Q: What are the two sequences?

A: The target is ferredoxin: MKIKIIPDKCIACGLCHVHAPEVFDYHDDGIVKFYATDQQQKELPDTSSLRSAVKLCPTGALKILEDI

The starting binder is a 93-residue minibinder: PSLMDRMIAKMEEIVRAADNRDVSGVMRYTRELISMFESEDAKREFGRDFTSMSVEQLTNLLRFIRERKYRVAFNSARRFRDYHSKNMPRYAQ

Structure prediction before any mutation:
Amino acid sequence: MKIKIIPDKCIACGLCHVHAPEVFDYHDDGIVKFYATDQQQKELPDTSSLRSAVKLCPTGALKILEDI
Amino acid sequence: PSLMDRMIAKMEEIVRAADNRDVSGVMRYTRELISMFESEDAKREFGRDFTSMSVEQLTNLLRFIRERKYRVAFNSARRFRDYHSKNMPRYAQ
């Protein structure tokens, strides 16, 4: 599963970090990033916790990039 | 004023406190806004999913304050206001 971050849509609520702290971190202004990298896309295990974290993002700042 | 108008006005109070670096004001107004989102009127008007998510977002804002992450908290307050003032009508039921 590949996830894309769209920082311009992020509202700095921190909830993705709350729900998946091993995957998501945040910058010093609260904008979401991947833990330990500044890449905006990352291949990750397909887990229910990650799908939930993406679905809970109210603004679409996190996208699951699916084949098709 | 409508419930939505009163909630948006509360968001502006939070942002004004944040712009003035009034930490106690941010905490107080945020708790007041949480209470408004938790009301039965808000749940009926905007749905339980949206109100529950908004409460969780505001609760996490208070956590940022308790952890002394003020730049994060103040930016979160401004972005919360920007998003909700624009989009709350779309959640009204």

Q: What is the site like?

A: It spans the target's loop residues C10 to G14, D28, D29, P58 and T59, helical L15, H17, V18, H19 and L56, and strand residues Y26, G30 and I31. The binder faces it with helices 4 and 5. All structures and binding outcomes here are computed, not measured.

Q: The first variant is Q57M/V72A/R78D. The binder's Q57, in helix 4, lies against target C13 and L15. In helix 5, V72 touches target Y26 and G30, while R78 has no lasting contact. What happens?

A: It comes out ahead in the prediction and becomes the baseline. M57 keeps the same partners, A72 touches D29 and forms a backbone hydrogen bond with D28, and D78 stays free. Binder E67 gains a hydrogen bond to Y26. The smaller alanine may let the backbones approach, though no mutation is isolated.

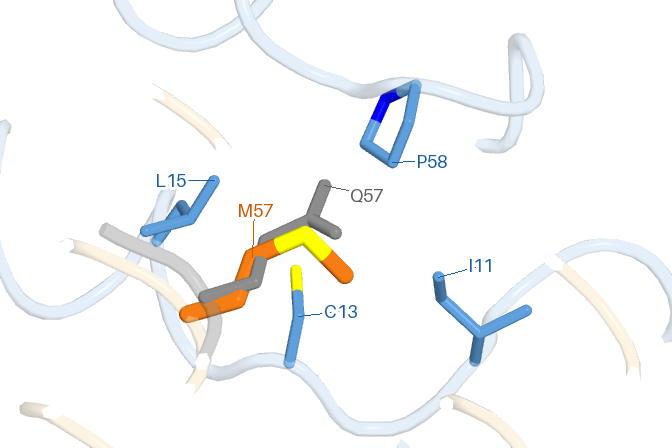
Q57M beside target I11, C13, L15 and P58, with the old side chain gray, the new one orange and target residues blue. The close-ups each come from a single predicted structure, whose polar contacts are dashed; the text goes by what most predictions agree on, which may be fewer bonds.

Q: And M57Q/R63E/R71K? M57 touches C13 and L15, R63 grazes H17, V18 and Y26, and R71 rests on D28.

A: The prediction is about level, so the baseline stays. Q57 keeps those partners, E63 makes no lasting contact, and K71 touches D29 and forms a salt bridge with D28. That charge pair brings no net benefit in this combination.

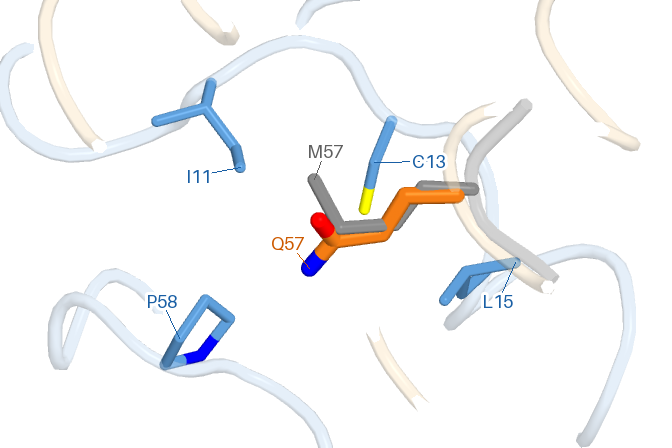
M57Q with target I11, C13, L15 and P58.

Q: What about N60S/F64I/Y83L? In helix 4, N60 hydrogen-bonds to the C13 backbone and touches G14, and F64 meets Y26. In helix 5, Y83 covers I11, P58 and T59.

A: This is a large predicted loss. S60 keeps the hydrogen bond, but I64 only brushes the target and L83 retains just T59. Removing the aromatic rings probably leaves too little surface buried.

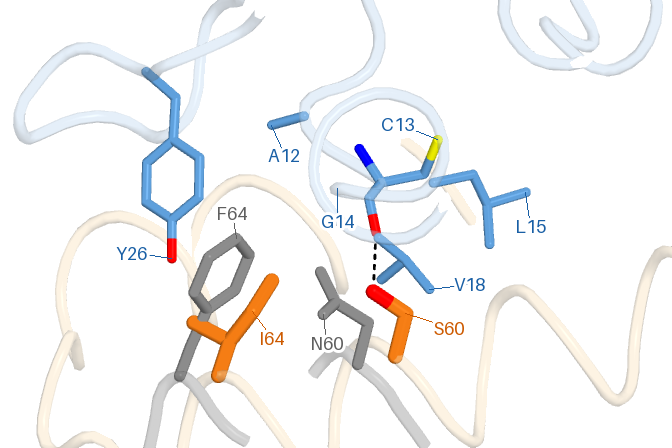
N60S/F64I with target A12, C13, G14, L15, V18 and Y26.

Q: How does A72E fare? A72 touches D29 and bonds to the D28 backbone.

A: By the model, it is far less likely to bind, and no reliable arrangement emerges. Glutamate probably crowds this close approach and puts negative charge beside the target's aspartates.

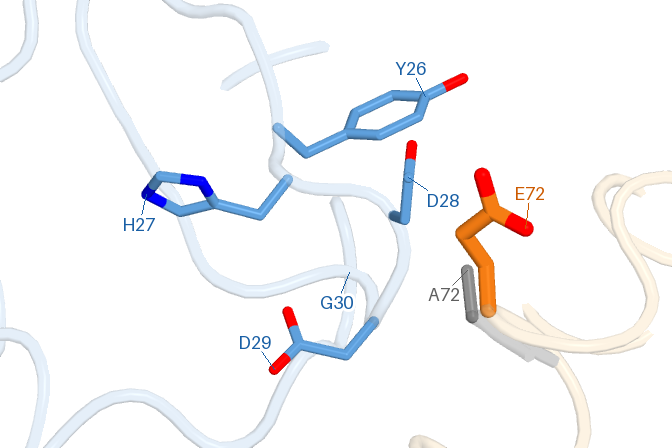
A72E with target Y26 through G30.

Q: Consider R71Y/A72Y/N75Y. R71 and A72 sit against D28 and D29, and N75 hydrogen-bonds to the D29 backbone.

A: It comes out far behind in the prediction, with no dependable placement. The tyrosines may be too bulky for this loop, though the individual effects are unknown.

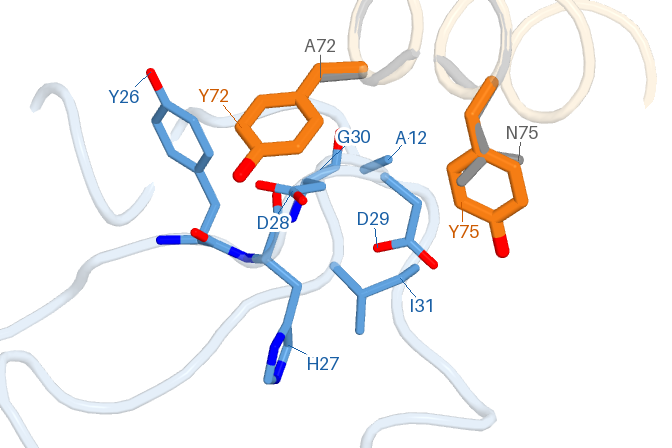
A72Y/N75Y laid onto the baseline's pose, with target A12 and Y26 through I31.

Q: What does S24D do? S24, in helix 2, has no regular contact with the target.

A: The prediction hardly moves. D24 also stays off the interface, which probably explains it.

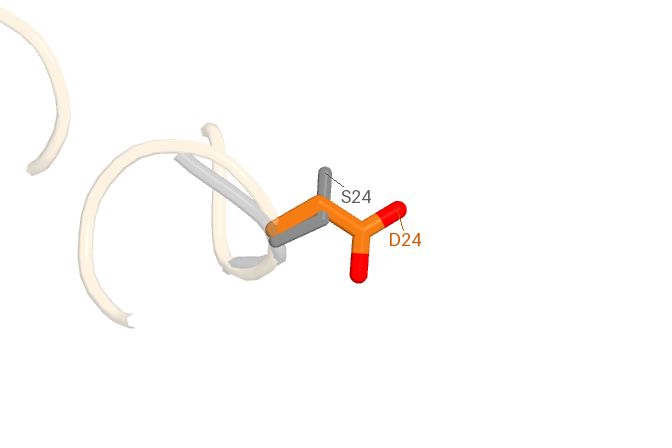
S24D, with no target residue near enough to draw.

Q: And M53V/N60L/Y83V? M53 skims L15, L56 and P58, N60 bonds to the C13 backbone, and Y83 covers I11, P58 and T59.

A: The predicted loss is large, and the model cannot place the binder with confidence. Leucine's side chain cannot supply the hydrogen bond, and valine lacks tyrosine's reach, so either could contribute.

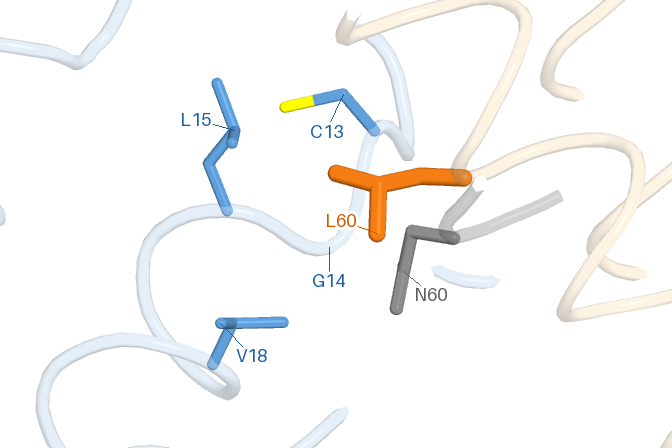
N60L with target C13, G14, L15 and V18.

Q: What of N60D/R71L/A72R? N60 bonds to C13, while R71 and A72 meet D28.

A: This variant is much less likely to bind, by the model, and its position is uncertain. Aspartate loses asparagine's hydrogen-bond donor. Arginine's charge should suit the acidic loop, but it may be too big for position 72.

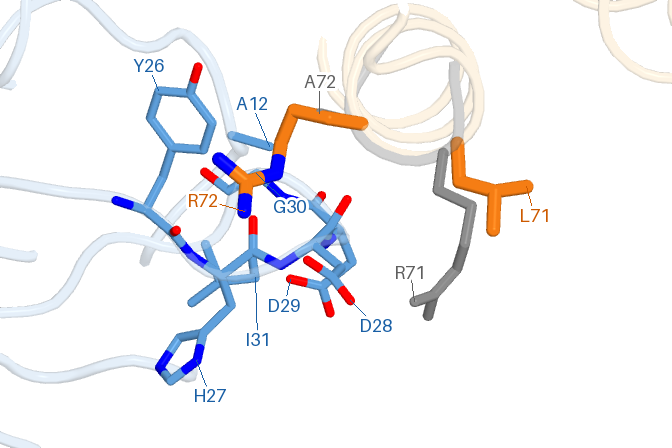
A72R/R71L laid onto the baseline's pose, with target A12 and Y26 through I31.

Q: Take E67R/R71F/A72G. E67 hydrogen-bonds to Y26, R71 rests on D28, and A72 bonds to D28 and touches D29.

A: It falls behind in the prediction. R67 and F71 only graze the target, and G72 keeps the backbone bond but loses D29. Thinner contact may be responsible, and glycine could also loosen the helix.

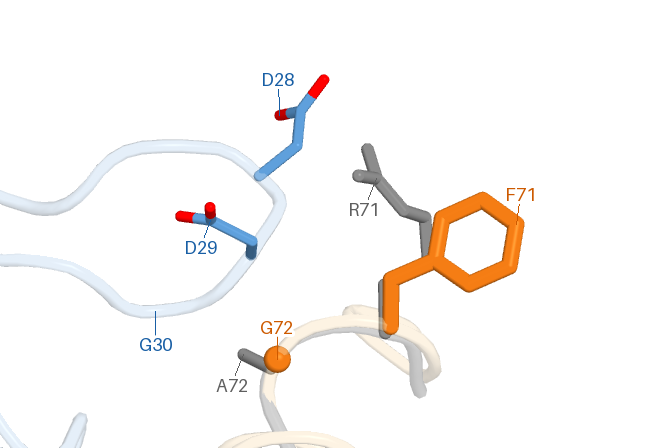
A72G/R71F with target D28, D29 and G30.

Q: What about M7L, in helix 1, where methionine has no lasting target contact?

A: The prediction is essentially unchanged. L7 has none either, and this conservative swap presumably leaves the fold intact.

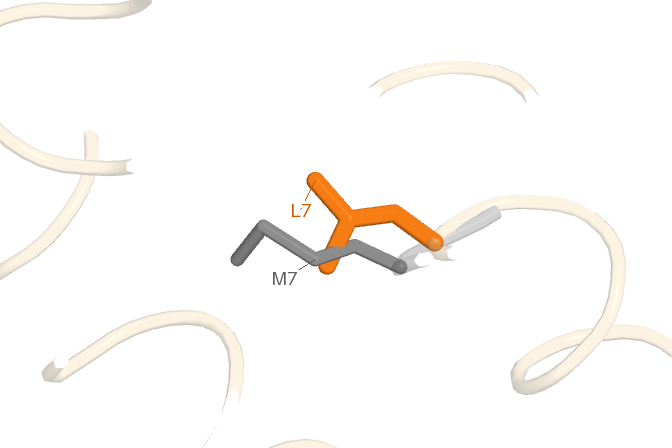
M7L, with no target residue within drawing range.

Q: How about D49E/M57Q/F64W? D49 is off the interface, M57 touches C13 and L15, and F64 meets Y26.

A: This is a predicted gain, and it becomes the baseline. E49 stays free and Q57 keeps the same partners. W64 spreads across A12, G14, Y26 and G30 and hydrogen-bonds to Y26, while E67 loses its bond there. Tryptophan is the likeliest cause, though it is not isolated: the small target residues leave room for a broad ring, which also carries a donor.

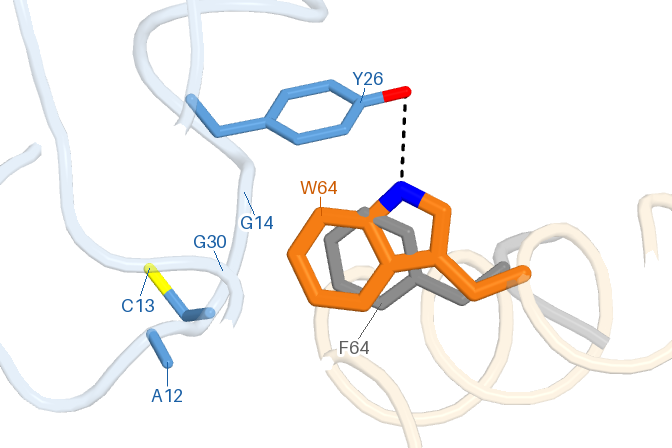
F64W with target A12, C13, G14, Y26 and G30.

Q: And R71E, where arginine now lies against D28 and D29?

A: The prediction is about even, so the baseline keeps R71. E71 touches both aspartates despite the like charge close to D28. Charge seems to matter little here, perhaps because water screens it.

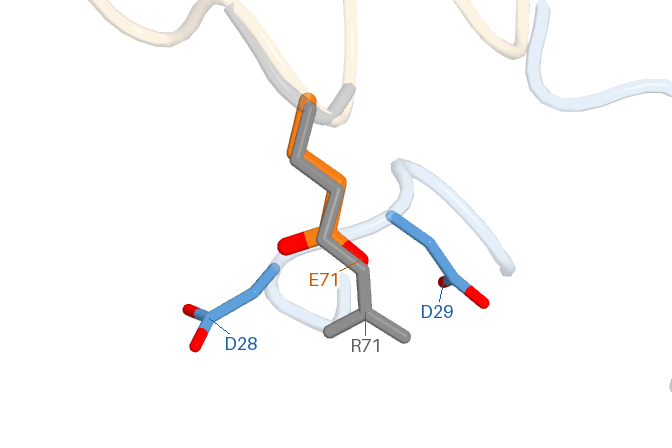
R71E with target D28 and D29.

Q: What does Q57M do by itself? Q57 touches C13 and L15.

A: It comes out ahead in the prediction and is carried forward. M57 keeps both and also reaches P58. A flexible, nonpolar side chain probably suits this hydrophobic patch, although the earlier variants carrying M57Q show that glutamine is tolerated.

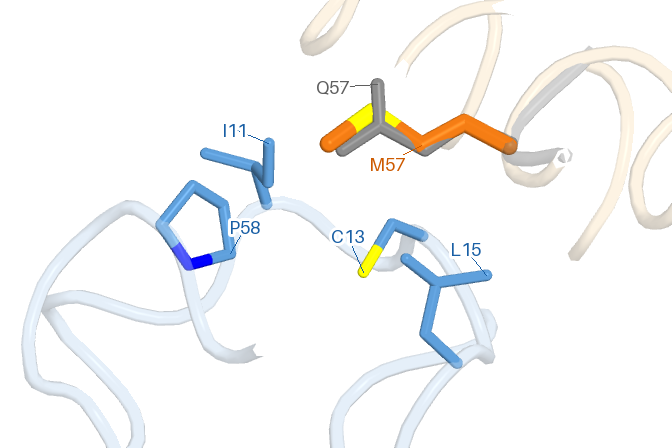
Q57M with target I11, C13, L15 and P58.

Q: What about S76Y? S76, in helix 5, sits against A12 and hydrogen-bonds to its backbone.

A: The result is a large predicted loss. Y76 touches I11, A12 and C13 but lacks the hydrogen bond, and binder M57 comes off C13 and L15. The ring probably wedges the surfaces apart where serine fits snugly.

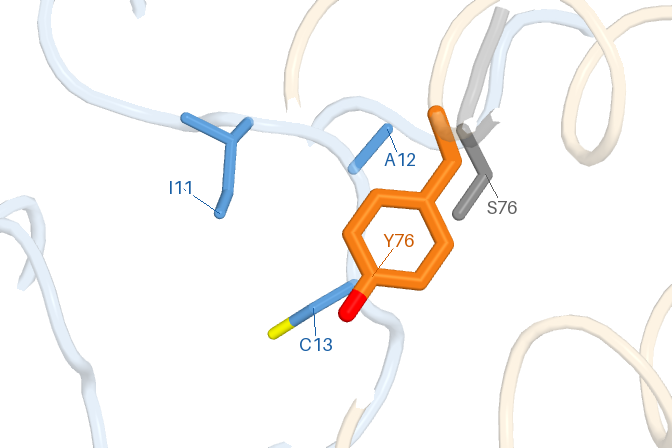
S76Y with target I11, A12 and C13.

Q: And E56N/N60H/A72P? E56, in helix 4, touches L15 and hydrogen-bonds to H19, N60 bonds to C13, and A72 to D28.

A: By the model, it is far less likely to bind. N56 just brushes L15, H60 touches G14 and V18, and P72 skims the acidic loop. Their hydrogen bonds are all gone, a plausible cause. Proline also lacks a backbone NH and tends to distort helices.

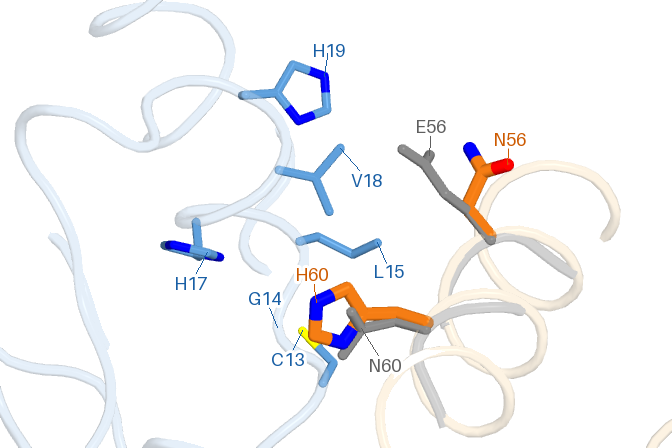
N60H/E56N with target C13, G14, L15, H17, V18 and H19.

Q: How does R63A/R79N/Y83N do? R63 grazes H17, V18 and Y26. R79, in helix 5, bonds to the C10 backbone and touches I11, and Y83 covers I11, P58 and T59.

A: It comes out behind in the prediction. A63 loses touch, N79 bonds to the I11 backbone instead, and N83 keeps only I11. Binder M57 also leaves P58. The shorter side chains probably uncover this end of the site.

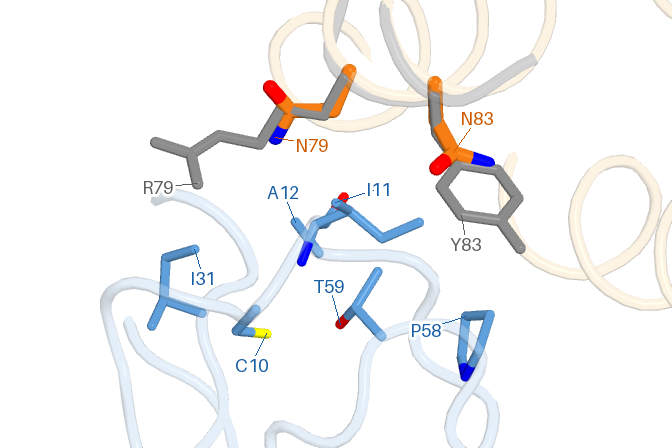
R79N/Y83N with target C10, I11, A12, I31, P58 and T59.

Q: Which design is best overall?

A: The one carrying D49E/Q57M/F64W/V72A/R78D, which is far ahead of the start in the prediction and has a confidently modelled interface.

Its sequence is: PSLMDRMIAKMEEIVRAADNRDVSGVMRYTRELISMFESEDAKREFGREFTSMSVEMLTNLLRWIRERKYRAAFNSADRFRDYHSKNMPRYAQ

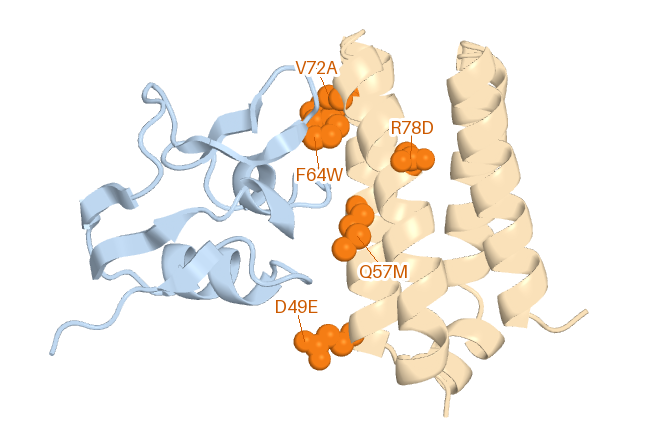
The final complex, with the target pale blue, the binder pale orange and side chains that differ from the start as orange spheres.

Q: What does this target want from a binder?

A: The predictions favor large side chains over its nonpolar surfaces: methionine at binder position 57 against C13, L15 and P58, tryptophan at 64 by Y26, and tyrosine at 83 over I11, P58 and T59. They favor hydrogen bonds from the binder's E56 to H19, K69 to Y26, and N60, N75, S76 and R79 to the backbone of the target's loops. Position 71 accepts either charge, while 72 and 76 do best small, as alanine and serine.

The clearest things to avoid are glutamate at 72 and tyrosine at 76. Other bulky residues or proline at 72, replacing N60, and shrinking 64 or 83 also look unfavorable, though that evidence comes only from combined mutations.